The target is a bacterial protein of the SMI1/KNR4 family. Its binding site combines an aspartate-rich surface with several arginines and a few aromatic rings. Every structure and outcome here comes from computation, not measurement.

Target sequence: MKLLNAKELYDTFEYPESFQKVVELNLIDYDLWYLMSNEQVLTRIEGLKNRYPNRKLIPFARRDDSDDIACFEIGKADKVEIIHDFTGVGYEQRKEFETFWDWFKSAIDEMVEYNE

The starting design is an 87-residue minibinder: MEILSLTVEERGDDLYGTLVFEVLGQRLTVPGVYRNGVVEVRSPDSRIVREFLAKQRDHRLEIRAAIREARELADEALKEAAKRRNQ

Modelled complex:
């Protein structure tokens, strides 16, 4: 998978090195969470701009059992925010992880627990 | 997977779609919207999907594939309806 370039997302955005490593290793689908394709990201960003105009969210992962997405946000380094999309402004953020690795471990833990 | 119904209706400048499908005896509904030139398809009701996946642990990959296929079909239907309206 080839990552989108910053021009296609936001002028100041760069993907965290941790996320780039996961993409480089082709670690895409974790049974519940999976990484979004570039086309999915581009479409979803347009919707997010309309629904949450005061935020600059970059979605990168989704699941098949809800509208929840995992996002980076401009200015927040590799913090990951779980957005319950299609809810009212101010009610969309479900939880957050201080780093991408924290989110990734949680996603893998969920996969393991789900298959026990 | 079997498509049970697919409807698209206009609400002002927007189009709203509903695709109902069945997989392994479970009926699921995929809603979607076309607004401002963008089609966005939503997940089926997450309580229903999660309960279904829990019951059908041996068929999880099949169910996930069916949901993704249903979403793609809903997306295509809304895009097609938008093209016809905008011609």

The target's Asp29, Asp31, Asp64, Asp65 and Asp67 lie in loops, with Arg44, Arg51, Arg62, Phe86 and Tyr114 also lining the site. Each mutant carries one edit to the binder and is compared with the incumbent, the best design so far.

## Mutant 1: valine 49 to asparagine

Val49, in the binder's first helix, rests against the target's Asp65. With asparagine, predicted binding goes down. Asn49 keeps that contact and adds a hydrogen bond to the backbone of the target's Asp64. The bond may not repay the cost of stripping water from a polar amide.

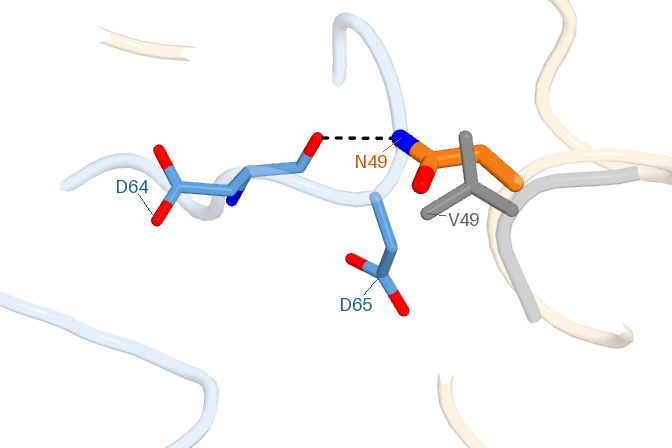
Valine 49 to asparagine near Asp64 and Asp65, with the old side chain gray, the new one orange and target residues blue. Only one of the repeated predictions is pictured each time, with dashes for its possible hydrogen bonds; the discussion ignores those that don't recur across predictions.

## Mutant 2: serine 43 to methionine

Ser43, in a binder loop, touches the target's Ser66 and hydrogen bonds to its backbone, while its own backbone bonds to the target's Asp67. Methionine presumably makes the binder superior to the incumbent, and is carried forward. Met43 keeps the Asp67 bond and lies along the target loop from Asp64 to Asp67. Broader packing probably outweighs the lost hydroxyl.

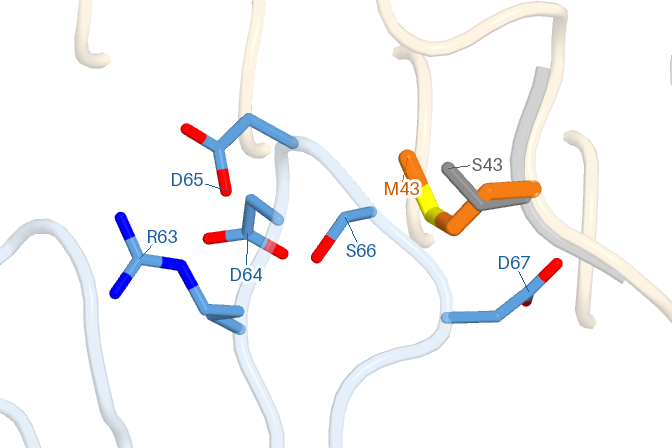
Serine 43 to methionine beside target residues Arg63 through Asp67.

## Mutant 3: arginine 42 to proline

Arg42, on the binder's fourth strand, packs against the target's Phe86 and forms a salt bridge with its Asp67. In the computational screen, proline is predicted to weaken binding. Pro42 still touches Phe86, but the bridge is gone. Losing a long, positive side chain may matter, and proline also suits strands poorly.

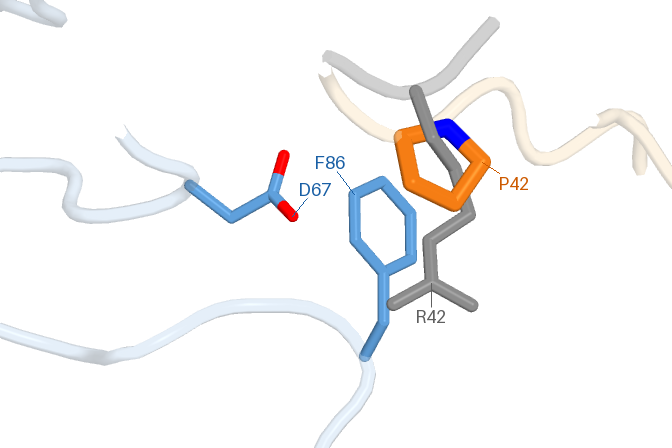
Arginine 42 to proline near the target's Asp67 and Phe86.

## Mutant 4: arginine 50 to tyrosine

Arg50, in the binder's first helix, pairs with the target's Asp65, despite the like charge of target Arg63 nearby. With tyrosine, the binder likely ranks far below the incumbent. Tyr50 leaves Asp65 and contacts the target's Tyr114 instead. Aromatic packing seems a poor substitute for the salt bridge.

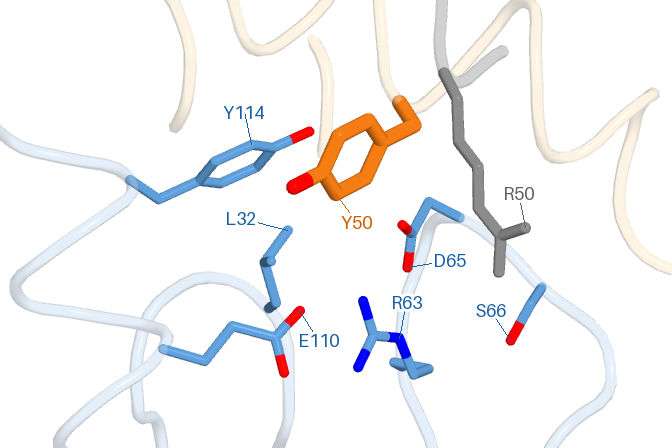
Arginine 50 to tyrosine among target residues including Arg63, Asp65 and Tyr114.

## Mutant 5: arginine 60 to tyrosine

Arg60, in the binder's second helix, leans on the target's Tyr114. When tyrosine is introduced, the modelled complex is weaker. Tyr60 touches the target's Asp31, Leu32 and Tyr114 and bonds to the Asp31 backbone, but the binder's Arg64 loses its bridge to target Asp64. The ring may be disturbing a valuable neighbour.

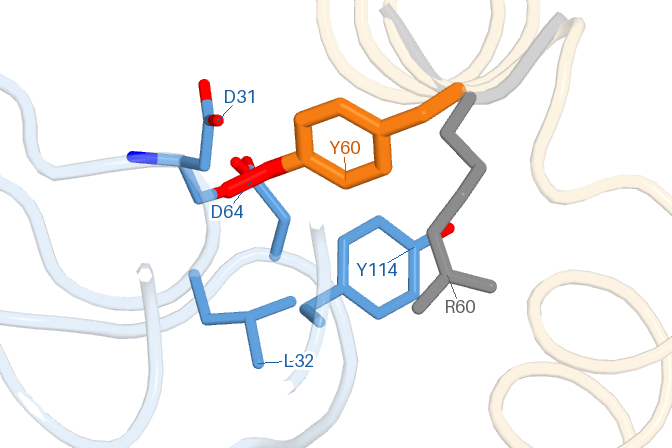
Arginine 60 to tyrosine with the target's Asp31, Leu32, Asp64 and Tyr114.

## Mutant 6: arginine 50 to glutamate

This edit reverses the charge of the binder residue paired with the target's Asp65. Predicted binding drops sharply, and the model cannot place the binder reliably. Glutamate would face another carboxylate, so repulsion probably replaces attraction. As with tyrosine, the positive charge appears to be missed.

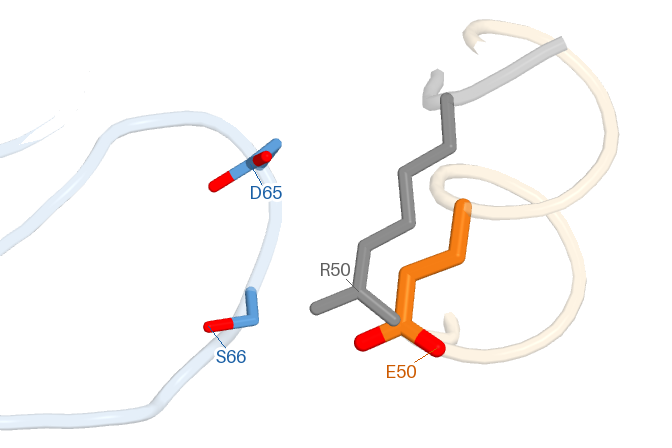
Arginine 50 to glutamate near the target's Asp65 and Ser66.

## Mutant 7: arginine 60 to lysine

Lysine keeps the charge of the binder's Arg60, which rests on the target's Tyr114. The mutant is presumably inferior to the incumbent as a binder. Yet Lys60 retains that packing, bridges to the target's Asp31, and hydrogen bonds to its Asn115 and Tyr114 backbone. These contacts do not explain the decline, though arginine's flat guanidinium group may fit better.

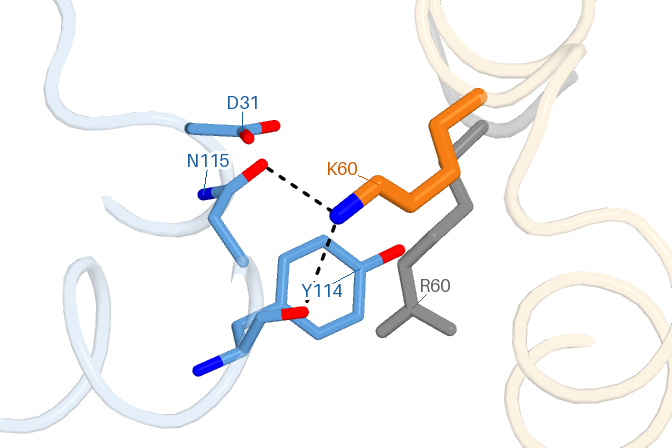
Arginine 60 to lysine with the target's Asp31, Tyr114 and Asn115.

## Mutant 8: arginine 64 to tryptophan

Arg64, in the binder's second helix, forms salt bridges with the target's Asp29, Asp31 and Asp64. The screen predicts that tryptophan greatly weakens binding, and no dependable docking arrangement emerges. A bulky, neutral ring probably crowds this acidic cluster while leaving its charges without their partner.

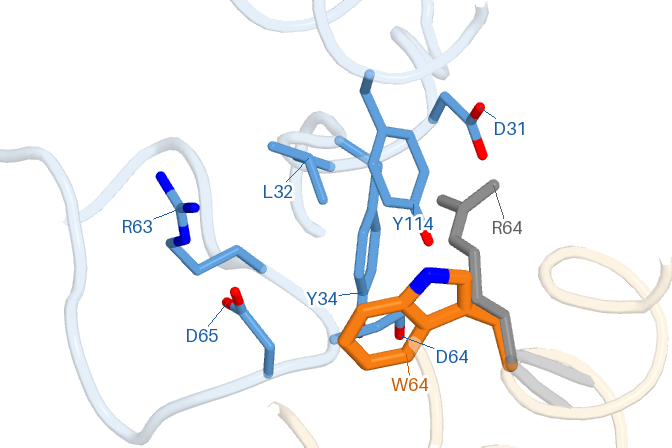
Arginine 64 to tryptophan, laid onto the earlier design's pose, among target residues including Asp31, Tyr34 and Asp64.

## Mutant 9: glutamate 40 to tyrosine

Glu40, on the binder's fourth strand, bridges to the target's Arg44 and Arg51 and touches its Phe86. With tyrosine, the binder likely falls well behind the incumbent. Tyr40 retains only the Phe86 contact, suggesting that this basic patch needs a negative partner.

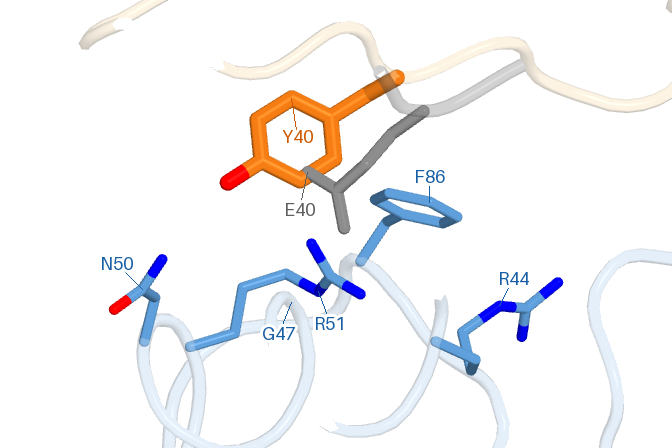
Glutamate 40 to tyrosine near target residues including Arg44, Arg51 and Phe86.

## Mutant 10: arginine 60 to alanine

This edit trims the binder's Arg60, which lies against the target's Tyr114, to a methyl group. The predicted complex is weaker. Ala60 still touches Tyr114, but the binder's Arg64 loses its bridge to target Asp31, and binder Glu40 its bridge to target Arg44. Arginine here may help seat the wider interface.

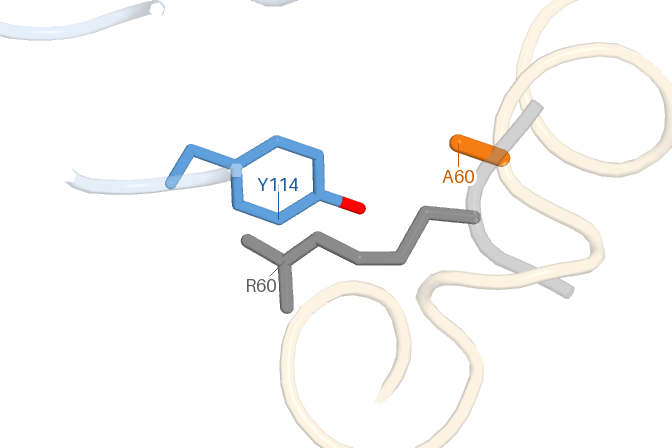
Arginine 60 to alanine beside the target's Tyr114.

## Mutant 11: glutamate 40 to aspartate

Aspartate shortens the binder's acid that pairs with the target's Arg44 and Arg51. Predicted binding goes up, and this mutant becomes the incumbent, retaining Met43.

Asp40 keeps those bridges and the contact with target Phe86. Elsewhere, the binder's Glu72 gains a bridge to target Arg62 and its Lys79 a hydrogen bond to target Thr43, although its Arg42 lets go of target Asp67. The shorter side chain may let the second helix settle closer.

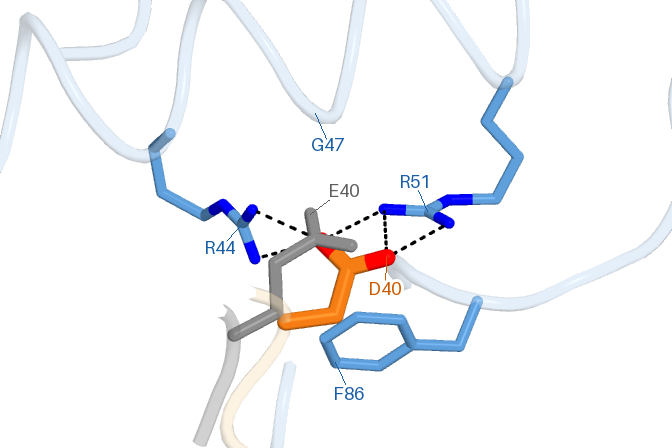
Glutamate 40 to aspartate with the target's Arg44, Gly47, Arg51 and Phe86.

## Mutant 12: glutamate 72 to lysine

Glu72, in the binder's second helix, bridges to the target's Arg62 and hydrogen bonds to its Gln40. Lysine presumably makes this a poorer binder than the incumbent. Lys72 finds no lasting partner, and the bond from binder Lys79 to target Thr43 disappears. Arg62 probably repels the new charge.

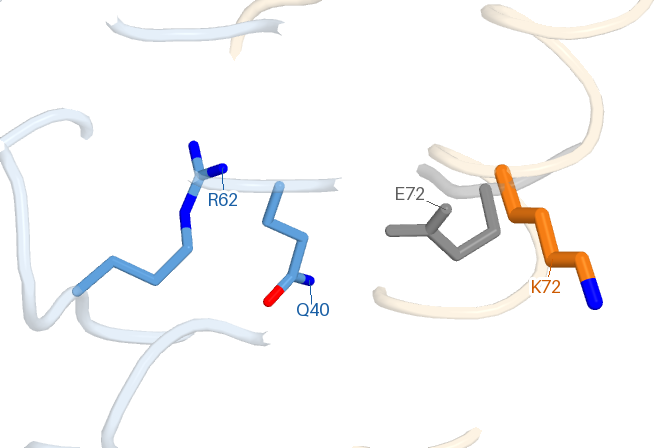
Glutamate 72 to lysine near the target's Gln40 and Arg62.

## Mutant 13: arginine 64 to lysine

The binder's Arg64 pairs with the target's Asp29, Asp31 and Asp64. In the screen, lysine is predicted to leave binding about unchanged, so the incumbent stays. Lys64 bridges only to Asp31, bonds to its backbone and still touches Asp64. A flexible positive side chain seems sufficient, even without arginine's full network.

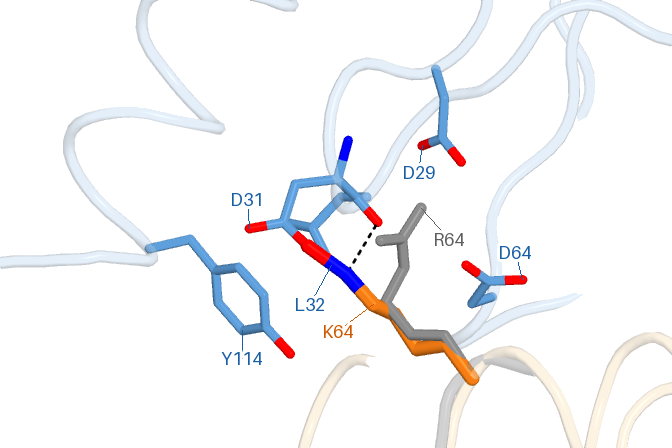
Arginine 64 to lysine among target residues including Asp29, Asp31 and Asp64.

## Mutant 14: valine 41 to lysine

Val41, on the binder's fourth strand, only grazes the target's Asp67 and Phe86. With lysine, the binder likely ranks far below the incumbent. Lys41 also makes little contact, yet the binder's Val39, Arg57 and Glu72 lose hydrogen bonds to the target. Valine may support the binder's own fold, which a charge could unsettle.

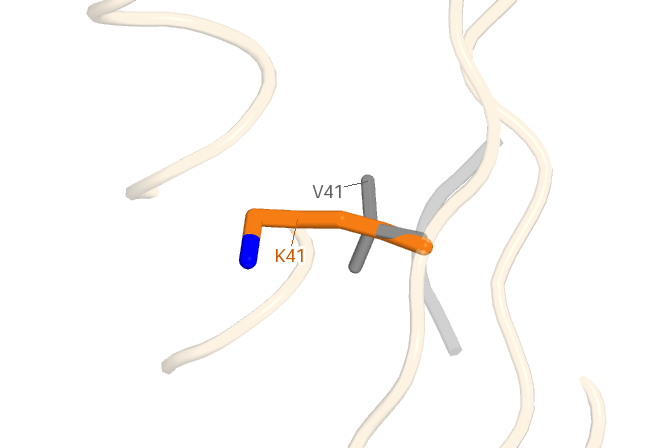
Valine 41 to lysine, with no target residue near enough to be drawn.

## Mutant 15: arginine 42 to alanine

In the current incumbent, the binder's Arg42 simply packs against the target's Phe86. When alanine is introduced, the modelled complex is much weaker. Ala42 still reaches Phe86, but the binder's Glu72 and Lys79 lose their polar links to the target. Arginine's long side chain may steady the binder's overall placement.

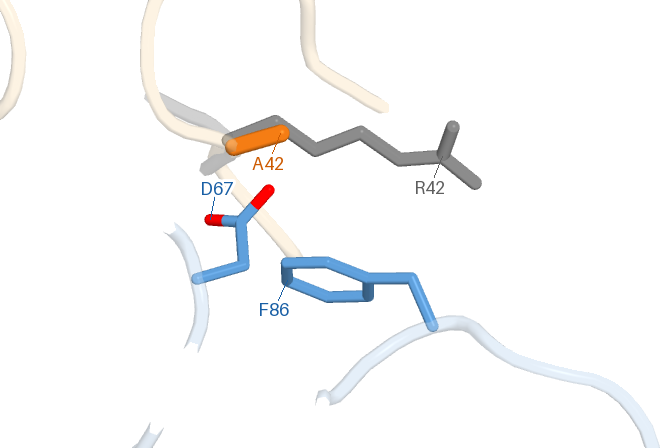
Arginine 42 to alanine near the target's Asp67 and Phe86.

## Mutant 16: arginine 42 to threonine

Threonine, which favors strands, replaces the binder's arginine against the target's Phe86. Predicted binding falls steeply. Thr42 keeps that contact, while the binder's Ser46 trades packing on target Ser66 for a bond to the backbone of target Asp65. These small shifts hardly explain the loss, but proline, alanine and threonine all lack arginine's reach and charge.

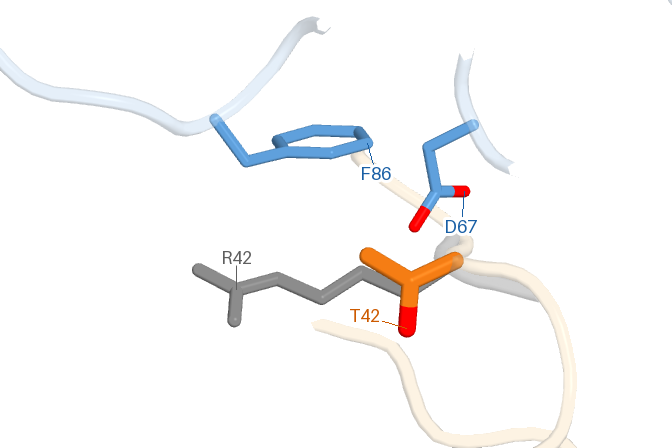
Arginine 42 to threonine near the target's Asp67 and Phe86.

## Mutant 17: methionine 43 to arginine

The binder's Met43 lies along the target loop from Asp64 to Asp67. Arginine presumably makes the binder far inferior to the incumbent, and the model settles on no trustworthy complex. Despite the nearby aspartates, this spot may need neutral packing, perhaps because the target's Arg62 and Arg63 are also close.

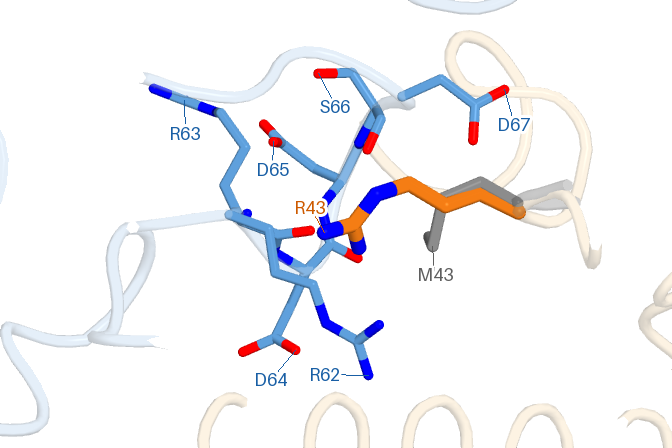
Methionine 43 to arginine, laid onto the earlier design's pose, beside target residues Arg62 through Asp67.

## The resulting design

The best design is mutant 11, which combines serine 43 to methionine with glutamate 40 to aspartate. It is predicted to bind far better than the start, with a confidently modelled interface.

Final sequence: MEILSLTVEERGDDLYGTLVFEVLGQRLTVPGVYRNGVVDVRMPDSRIVREFLAKQRDHRLEIRAAIREARELADEALKEAAKRRNQ

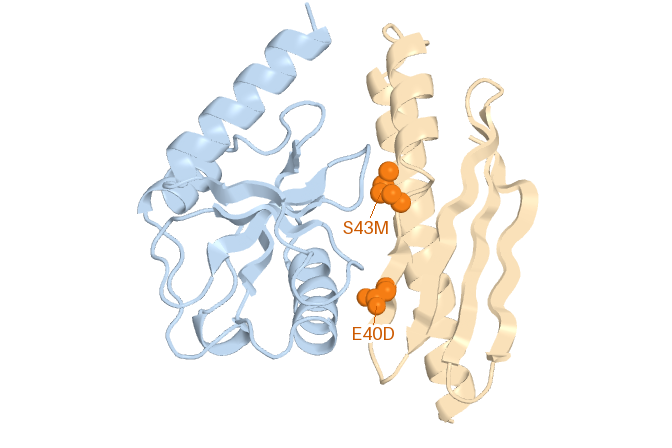
The whole final complex, with the target pale blue, the binder pale orange and the side chains that differ from the start as orange spheres.

The predictions favor a binder that matches charge patch by patch. Binder Arg50 meets the target's Asp65, and arginine or lysine at binder position 64 meets the cluster of Asp29, Asp31 and Asp64. Binder Arg68 also engages that cluster, though it is untested. The target's basic patches call for acids: aspartate at binder position 40 for Arg44 and Arg51, and glutamate at 72 for Arg62.

Packing matters too. The predictions favor binder Met43 and Val49 along the target's acidic loop, binder Arg42 against its Phe86, and binder Arg60 against its Tyr114. They argue against reversing paired charges, replacing them with aromatic rings, shortening those arginines, or putting a positive charge at binder position 41 or 43.